The target is PTS lactose/cellobiose transporter subunit IIA from Lachnospiraceae.

Target sequence: MDETVIINIIVCAGEANSYLQQAFLETSTGDFNVVEELLTKANESLEKAHQAQTELLQAEARGEQAEISLLMVHAQDHLMNVMLSKQLIIHLISMQKEINELRGKLL

Starting minibinder sequence: SALERLIEAVEEDVEEIVESGDYSFDARMLLEIYAFLLLLRIRYEEDPDEIEAHYRRAIRILAPFDPEAAAALLERLEEFLRERRRRQ

The predicted pose of the binder on its target:
Amino acid sequence: MDETVIINIIVCAGEANSYLQQAFLETSTGDFNVVEELLTKANESLEKAHQAQTELLQAEARGEQAEISLLMVHAQDHLMNVMLSKQLIIHLISMQKEINELRGKLL
Amino acid sequence: SALERLIEAVEEDVEEIVESGDYSFDARMLLEIYAFLLLLRIRYEEDPDEIEAHYRRAIRILAPFDPEAAAALLERLEEFLRERRRRQ
């Protein structure tokens, strides 16, 4: 029960991270409709990870304590890392947009 | 331990969120992670003053956006305090 929730956190956070990296890579082509689609998918995956985290927290709060494992701690760390990655990639995308616009004015 | 390092790694960010009152989606997720880590830490804590402090911090963090979890924790804190008084 709780192991499935932990795996969902890891999988959904990993999916979000993959979409974030793809979104940044697509900025070089200048097709920001694709970038926005990938960011939307990243946020949908993070929402699923958040729902799983909330389930884990609420079960713990009620005393429905799962066995603590390295996988459980890893899931928390992984989710935090993906959240940081999201913040950085959003800034990088914004910077790439400005670079592309400046290049268009010079060309 | 890994758990303690993770708690320490997020505490400054948590304090900034609480001070600002900005409960965006990302901020709430970080607060939930922090509260969960505190609850895990309680399982290994032997000092009753620290146990009480962790409960109270988790309750304070969660109350603005997850009052059901905060209420459940308050019931557990009250039970802990009753048991503590019986042993004195």

All structures here are predicted, and every effect on binding is a computational judgement of the modelled interface rather than a measurement.

## Mutant 1

With arginine in place of Val10 and leucine in place of Met29 in the binder, predicted binding is improved. Leu29, on helix 2, keeps methionine's contacts with target His50, Leu79 and Met83 and adds Gln53, so its branched side chain may fill this site better. Arg10, on helix 1, rests on target Met80 as valine does. Both edits enter the parent sequence, the design on which subsequent edits are made.

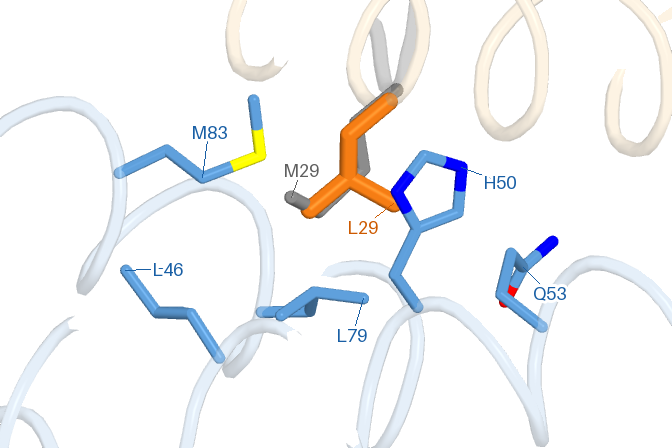
Leucine (orange) in place of binder Met29 (gray), with target His50, Gln53, Leu79 and Met83 (blue). These views use one predicted model apiece and draw its polar contacts as dashes; a bond that most other predictions lack is treated as absent in the text.

## Mutant 2

Aspartate in place of Leu39 and tyrosine in place of Arg76 give a large predicted loss. The mutant cannot be placed reliably on the target, so its contacts are unknown. In the parent sequence, Leu39 lies against target Glu60 and Arg76 hydrogen-bonds to that residue's backbone. An aspartate there could be repelled by the glutamate. Neither edit is kept.

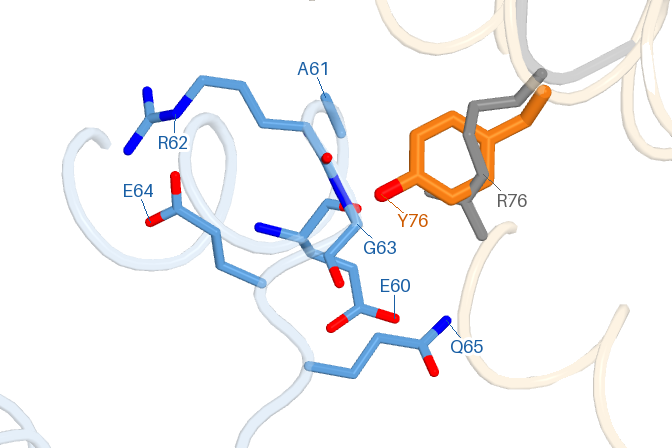
Tyrosine in place of binder Arg76, superimposed on the parent pose near target Glu60 to Gln65.

## Mutant 3

Phenylalanine in place of Leu30, with aspartate in place of Ala72, is predicted to strengthen binding. Leucine only grazes target Met80 and Met83, whereas the larger ring settles against Met80 and Leu84, plausibly burying more nonpolar surface. Asp72, on helix 4, still touches target Ala61. Binder Arg10 also gains a salt bridge to target Asp77 and a hydrogen bond to Asn81. Both edits are carried forward.

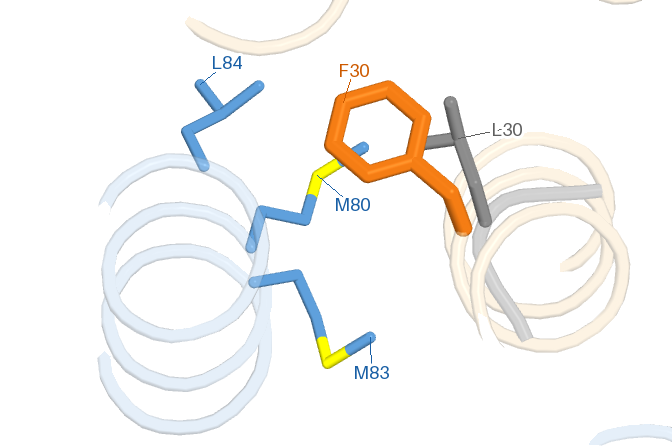
Phenylalanine in place of binder Leu30, with target Met80, Met83 and Leu84.

## Mutant 4

Asparagine in place of Arg10, proline in place of Phe25 and valine in place of Ile33 bring a predicted gain. Val33 retains isoleucine's contacts with target Gln53, Gln76, Leu79 and Met80, and binder Leu37 now reaches Met80. However, Asn10 gives up arginine's polar bonds, and Pro25 merely brushes target His50, where phenylalanine covers Leu46, Glu47 and His50. The contacts do not readily explain the gain. All three edits join the parent sequence.

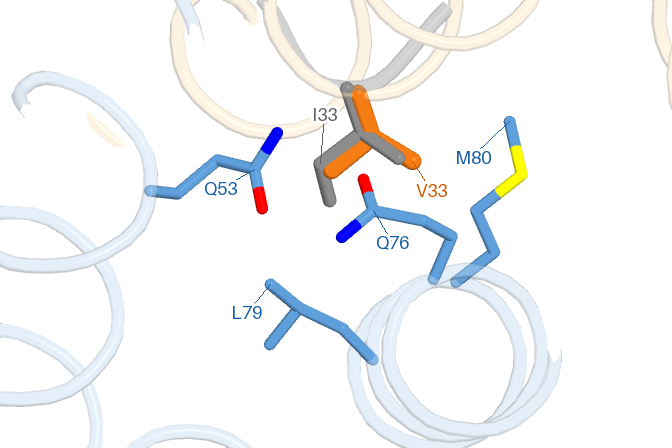
Valine in place of binder Ile33, with target Gln53, Gln76, Leu79 and Met80.

## Mutant 5

Predicted binding is greatly reduced by threonine in place of Leu29, tyrosine in place of Phe30 and tyrosine in place of Arg76. Thr29 hydrogen-bonds to target His50 but misses Gln53, and binder Glu32 loses its own bond to His50. Tyr30 stays on target Met80, while Tyr76 bonds to the backbone of target Arg62 instead of Glu60. A small polar residue may suit the partly hydrophobic site around position 29 poorly. The parent sequence stands.

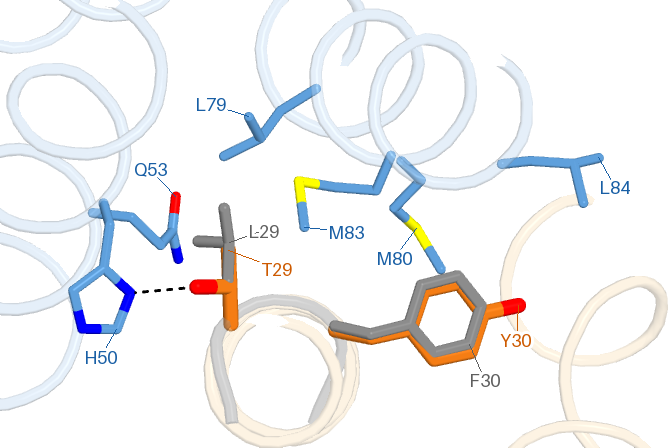
Threonine and tyrosine in place of binder Leu29 and Phe30, respectively, with target His50, Gln53, Leu79, Met80 and Met83.

## Mutant 6

Methionine in place of Leu29 and alanine in place of Asp72, both returns to starting residues, are predicted to weaken binding sharply. Met29 lacks the contact with target Gln53. Ala72 touches only target Ala61, whereas aspartate in the parent sequence also meets Arg62, whose positive charge may favor an acidic neighbor. Either edit could be responsible, and both are dropped.

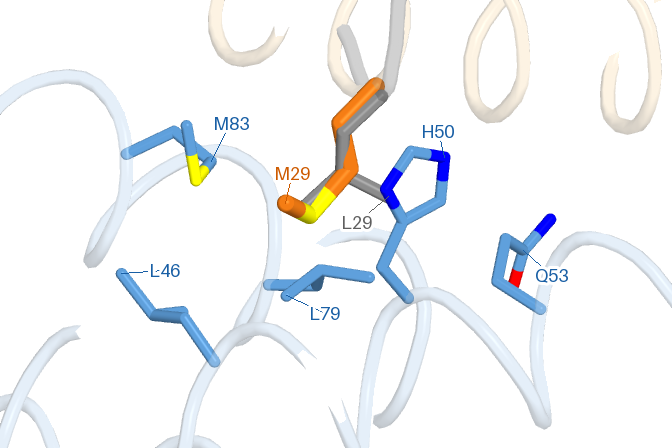
Methionine in place of binder Leu29, with target His50, Gln53, Leu79 and Met83.

## Mutant 7

This mutant has glutamine in place of Pro25, leucine in place of Tyr34 and histidine in place of Arg43, and shows a large predicted loss. Position 25 remains marginal, and position 34 still meets target Met80. Arg43 forms a salt bridge with target Glu60, contacts Gln65 and Ile68, and hydrogen-bonds to the Ala66 backbone. The shorter, mostly uncharged histidine manages only a hydrogen bond to Glu60 and contact with Ile68, a likely source of the loss. The edits are discarded.

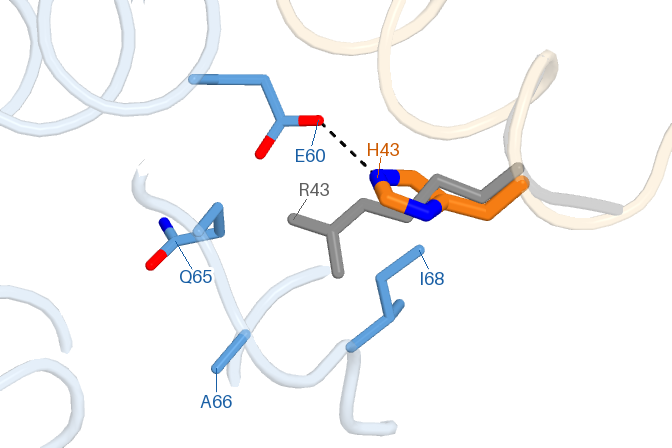
Histidine in place of binder Arg43, with target Glu60, Gln65, Ala66 and Ile68.

## Mutant 8

With serine in place of Asp26, arginine in place of Glu32 and methionine in place of Phe36, predicted binding is much reduced. Ser26 trades the salt bridge with target Lys86 for a hydrogen bond and leaves Met83. Met36 no longer reaches target Met72. Arg32 preserves the hydrogen bonds to target His50 and Thr54, though with the opposite charge. Weaker charge pairing and looser packing may both contribute. None of the edits is retained.

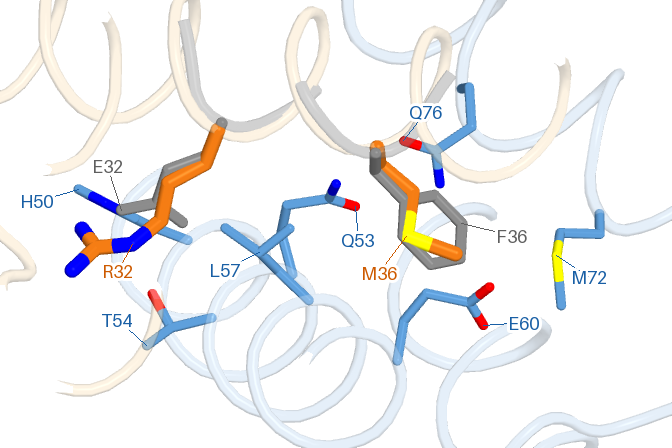
Methionine and arginine in place of binder Phe36 and Glu32, respectively, with target His50, Thr54, Leu57, Glu60, Met72 and Gln76.

## Mutant 9

A large predicted loss follows from phenylalanine in place of Leu39, arginine in place of Leu40 and glutamate in place of Tyr44. Phe39 extends its contacts from target Glu60 to Leu57 and Ala61. However, Arg40 brings a charge against nonpolar target Ile68 and Met72, and Glu44 abandons tyrosine's contact with Ile68. This patch probably prefers hydrophobic partners. The parent sequence is retained.

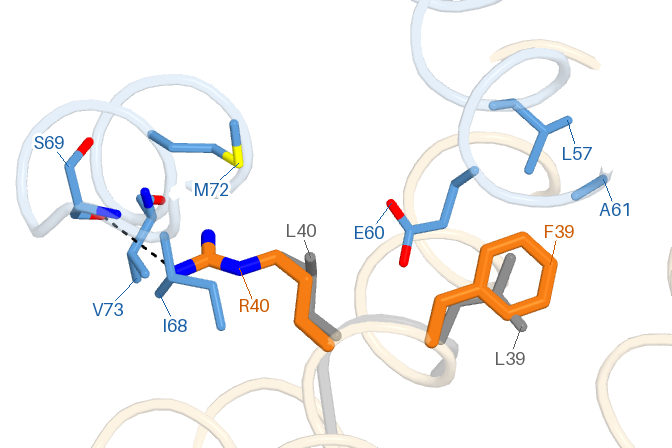
Arginine and phenylalanine in place of binder Leu40 and Leu39, respectively, with target Leu57, Glu60, Ala61, Ile68 and Met72.

## Mutant 10

Valine in place of Leu29, methionine in place of Phe30 and methionine in place of Glu32 are predicted to weaken binding. Val29 falls short of target Gln53. Met32 still lies on target Thr54 and Leu57 but lacks glutamate's hydrogen bonds to His50 and Thr54. These losses may outweigh the contact that Met30 adds with target Met83. The edits are not adopted.

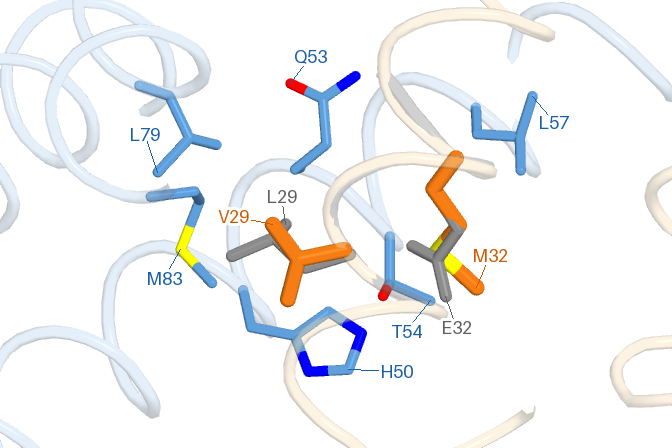
Valine and methionine in place of binder Leu29 and Glu32, respectively, with target His50, Gln53, Thr54, Leu57, Leu79 and Met83.

## Mutant 11

Predicted binding is reduced with arginine in place of Glu8 and glycine in place of Val33. Neither residue at position 8 makes lasting contact with the target. Gly33 only skims target Gln53, Gln76 and Met80 and loses Leu79. Glycine probably leaves a gap and may loosen helix 2, despite new hydrogen bonds from neighboring binder residues to target Gln53. Both edits are set aside.

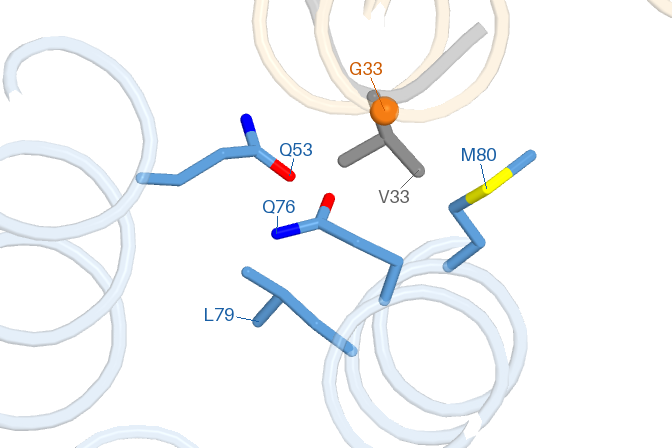
Glycine in place of binder Val33, with target Gln53, Gln76, Leu79 and Met80.

## Mutant 12

Alanine in place of Val33 and phenylalanine in place of Leu40 produce a predicted loss. Ala33 keeps target Gln76 and Met80 but not Gln53 or Leu79, again suggesting an underfilled site. Phe40 touches target Ile68 but loses Met72, so shape may matter here as well as hydrophobicity. The parent sequence stays as it is.

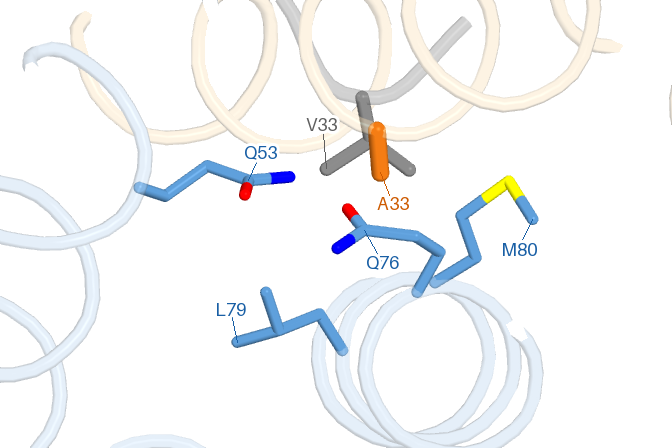
Alanine in place of binder Val33, with target Gln53, Gln76, Leu79 and Met80.

## Mutant 13

Glycine in place of Glu32, with phenylalanine in place of Leu37, is predicted to weaken binding greatly. Gly32 offers only a backbone hydrogen bond to target Gln53, forfeiting His50, Thr54 and Leu57. Phe37 meets target Gln76 and Met80 as leucine does, but binder Leu6 and Asn10 lose touch with the target. The bulkier ring may push helix 1 away. Neither edit is carried forward.

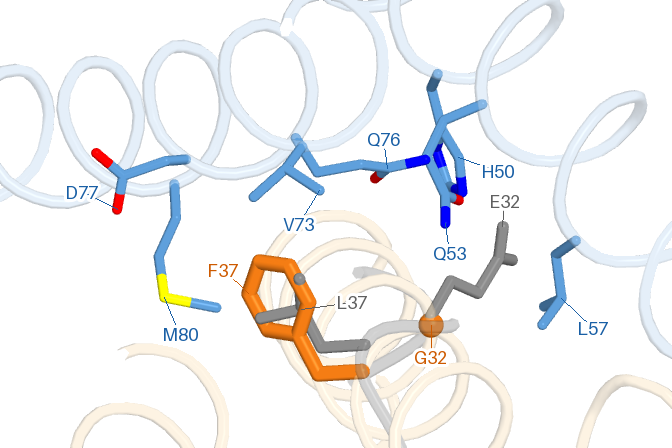
Glycine and phenylalanine in place of binder Glu32 and Leu37, respectively, with target His50, Gln53, Leu57, Gln76 and Met80.

## Mutant 14

With phenylalanine in place of Leu29 and glutamate in place of Asp66, predicted binding is essentially unchanged. Phe29 keeps all of leucine's partners, including target Gln53, and adds Leu46 and Ala49. Glu66, in a binder loop, preserves the hydrogen bond to target Gln58. The site around position 29 seems to accommodate a ring without clear benefit. The parent sequence remains.

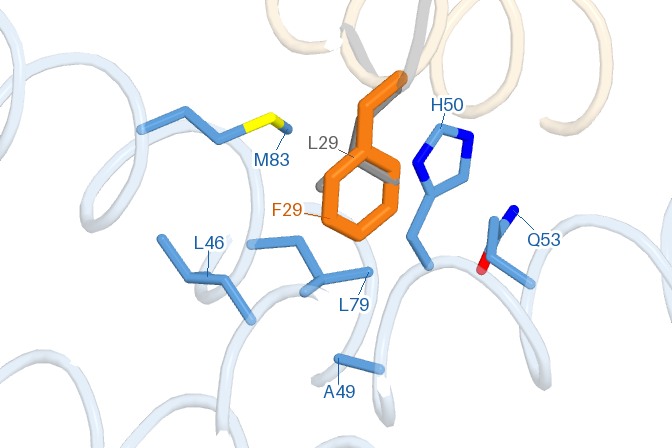
Phenylalanine in place of binder Leu29, with target Leu46, Ala49, His50, Gln53, Leu79 and Met83.

## Mutant 15

Threonine in place of Leu39 and lysine in place of Arg76 give a steep predicted loss. Thr39 still touches target Glu60, and Lys76 still bonds to its backbone. Lys76 does lose target Gly63, and binder Leu37 slips off target Met80, but these modest changes do not account for the size of the effect. Both edits are dropped.

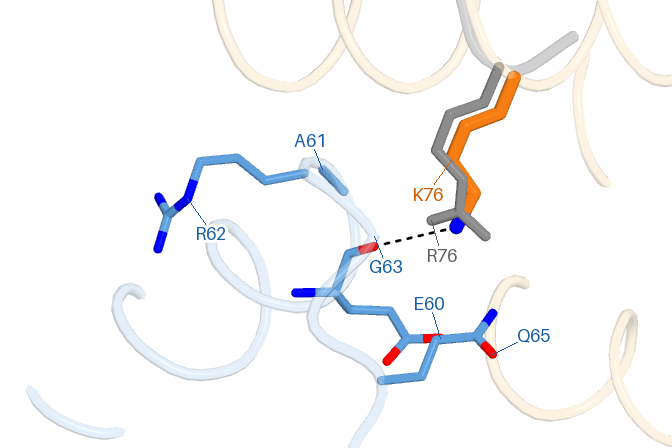
Lysine in place of binder Arg76, with target Glu60, Ala61, Arg62 and Gly63.

## Mutant 16

Predicted binding is strongly reduced by threonine in place of Asn10 and alanine in place of Phe36. Thr10 stays on target Met80. Phe36 spans target Leu56, Leu57, Glu60, Met72 and Gln76, whereas alanine makes only glancing contact with Gln53, Leu57 and Gln76. Removing the ring probably hollows out the center of the interface. The edits are not kept.

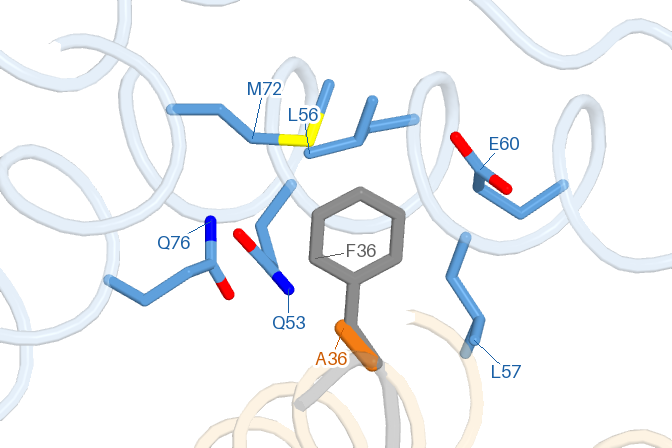
Alanine in place of binder Phe36, with target Leu56, Leu57, Glu60, Met72 and Gln76.

## Mutant 17

Methionine in place of Phe30 and serine in place of Asp66 leave predicted binding about the same. Met30 covers target Met80 and also Met83, while Ser66 loses the hydrogen bond to target Gln58. Either the effects offset each other, or that bond matters little and methionine substitutes adequately for the ring. The parent sequence is kept.

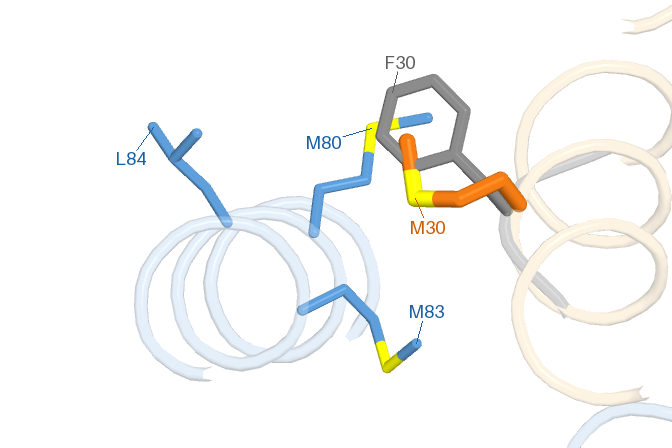
Methionine in place of binder Phe30, with target Met80, Met83 and Leu84.

## Mutant 18

Glutamate in place of Asp26, with lysine in place of Arg76, is predicted to weaken binding. Glu26 maintains the salt bridge to target Lys86 but loses the packing against it and Met83. Lys76 lacks the bond to the target Glu60 backbone and only brushes Ala61, Arg62 and Gly63. As in mutant 15, lysine may fit this region less well than arginine's broad guanidinium group. Neither edit is adopted.

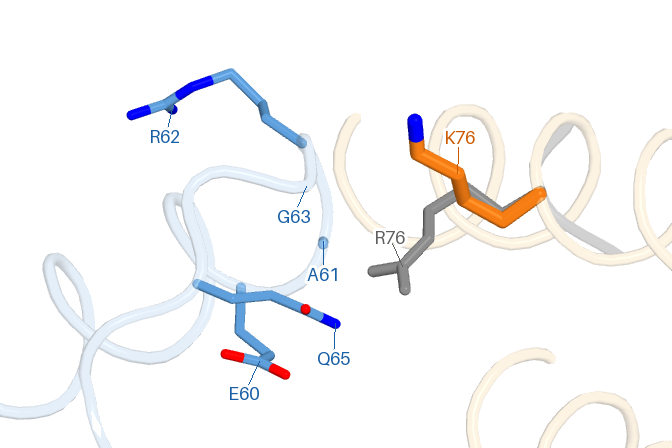
Lysine in place of binder Arg76, with target Glu60, Ala61, Arg62 and Gly63.

## Best design and target preferences

The best design is mutant 4, which has a confidently modelled interface and a large predicted gain over the start. It carries asparagine in place of Val10, proline in place of Phe25, leucine in place of Met29, phenylalanine in place of Leu30, valine in place of Ile33 and aspartate in place of Ala72.

Final sequence: SALERLIEANEEDVEEIVESGDYSPDARLFLEVYAFLLLLRIRYEEDPDEIEAHYRRAIRILAPFDPEAAADLLERLEEFLRERRRRQ

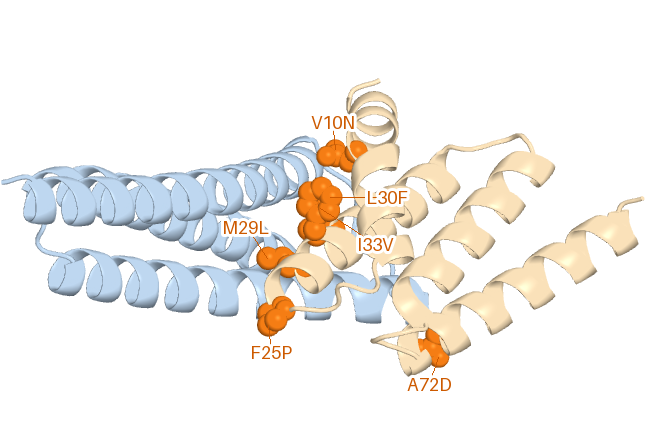
The final complex, with the target pale blue, the binder pale orange and side chains that differ from the start as orange spheres.

Because every mutant combines edits, preferences at single positions are inferences. The predictions favor a closely fitted hydrophobic face on binder helix 2. This means leucine or phenylalanine at 29, reaching target Gln53, and phenylalanine or methionine at 30, against target Met80. It also means valine at 33, phenylalanine at 36 between target Leu57 and Met72, and leucines at 37, 39 and 40.

Around this face, the predictions favor specific polar partners: binder Asp26 for target Lys86, Glu32 for His50 and Thr54, Arg43 for the Glu60 side chain, Arg76 for the Glu60 backbone, and Asp72 beside Arg62. Binder position 66 appears tolerant. The predictions argue against shrinking positions 29, 33 or 36, placing charges at 39 or 40, and replacing Arg43 or Arg76, even with lysine at 76. Extra bulk that merely adds contacts brings no reliable predicted gain.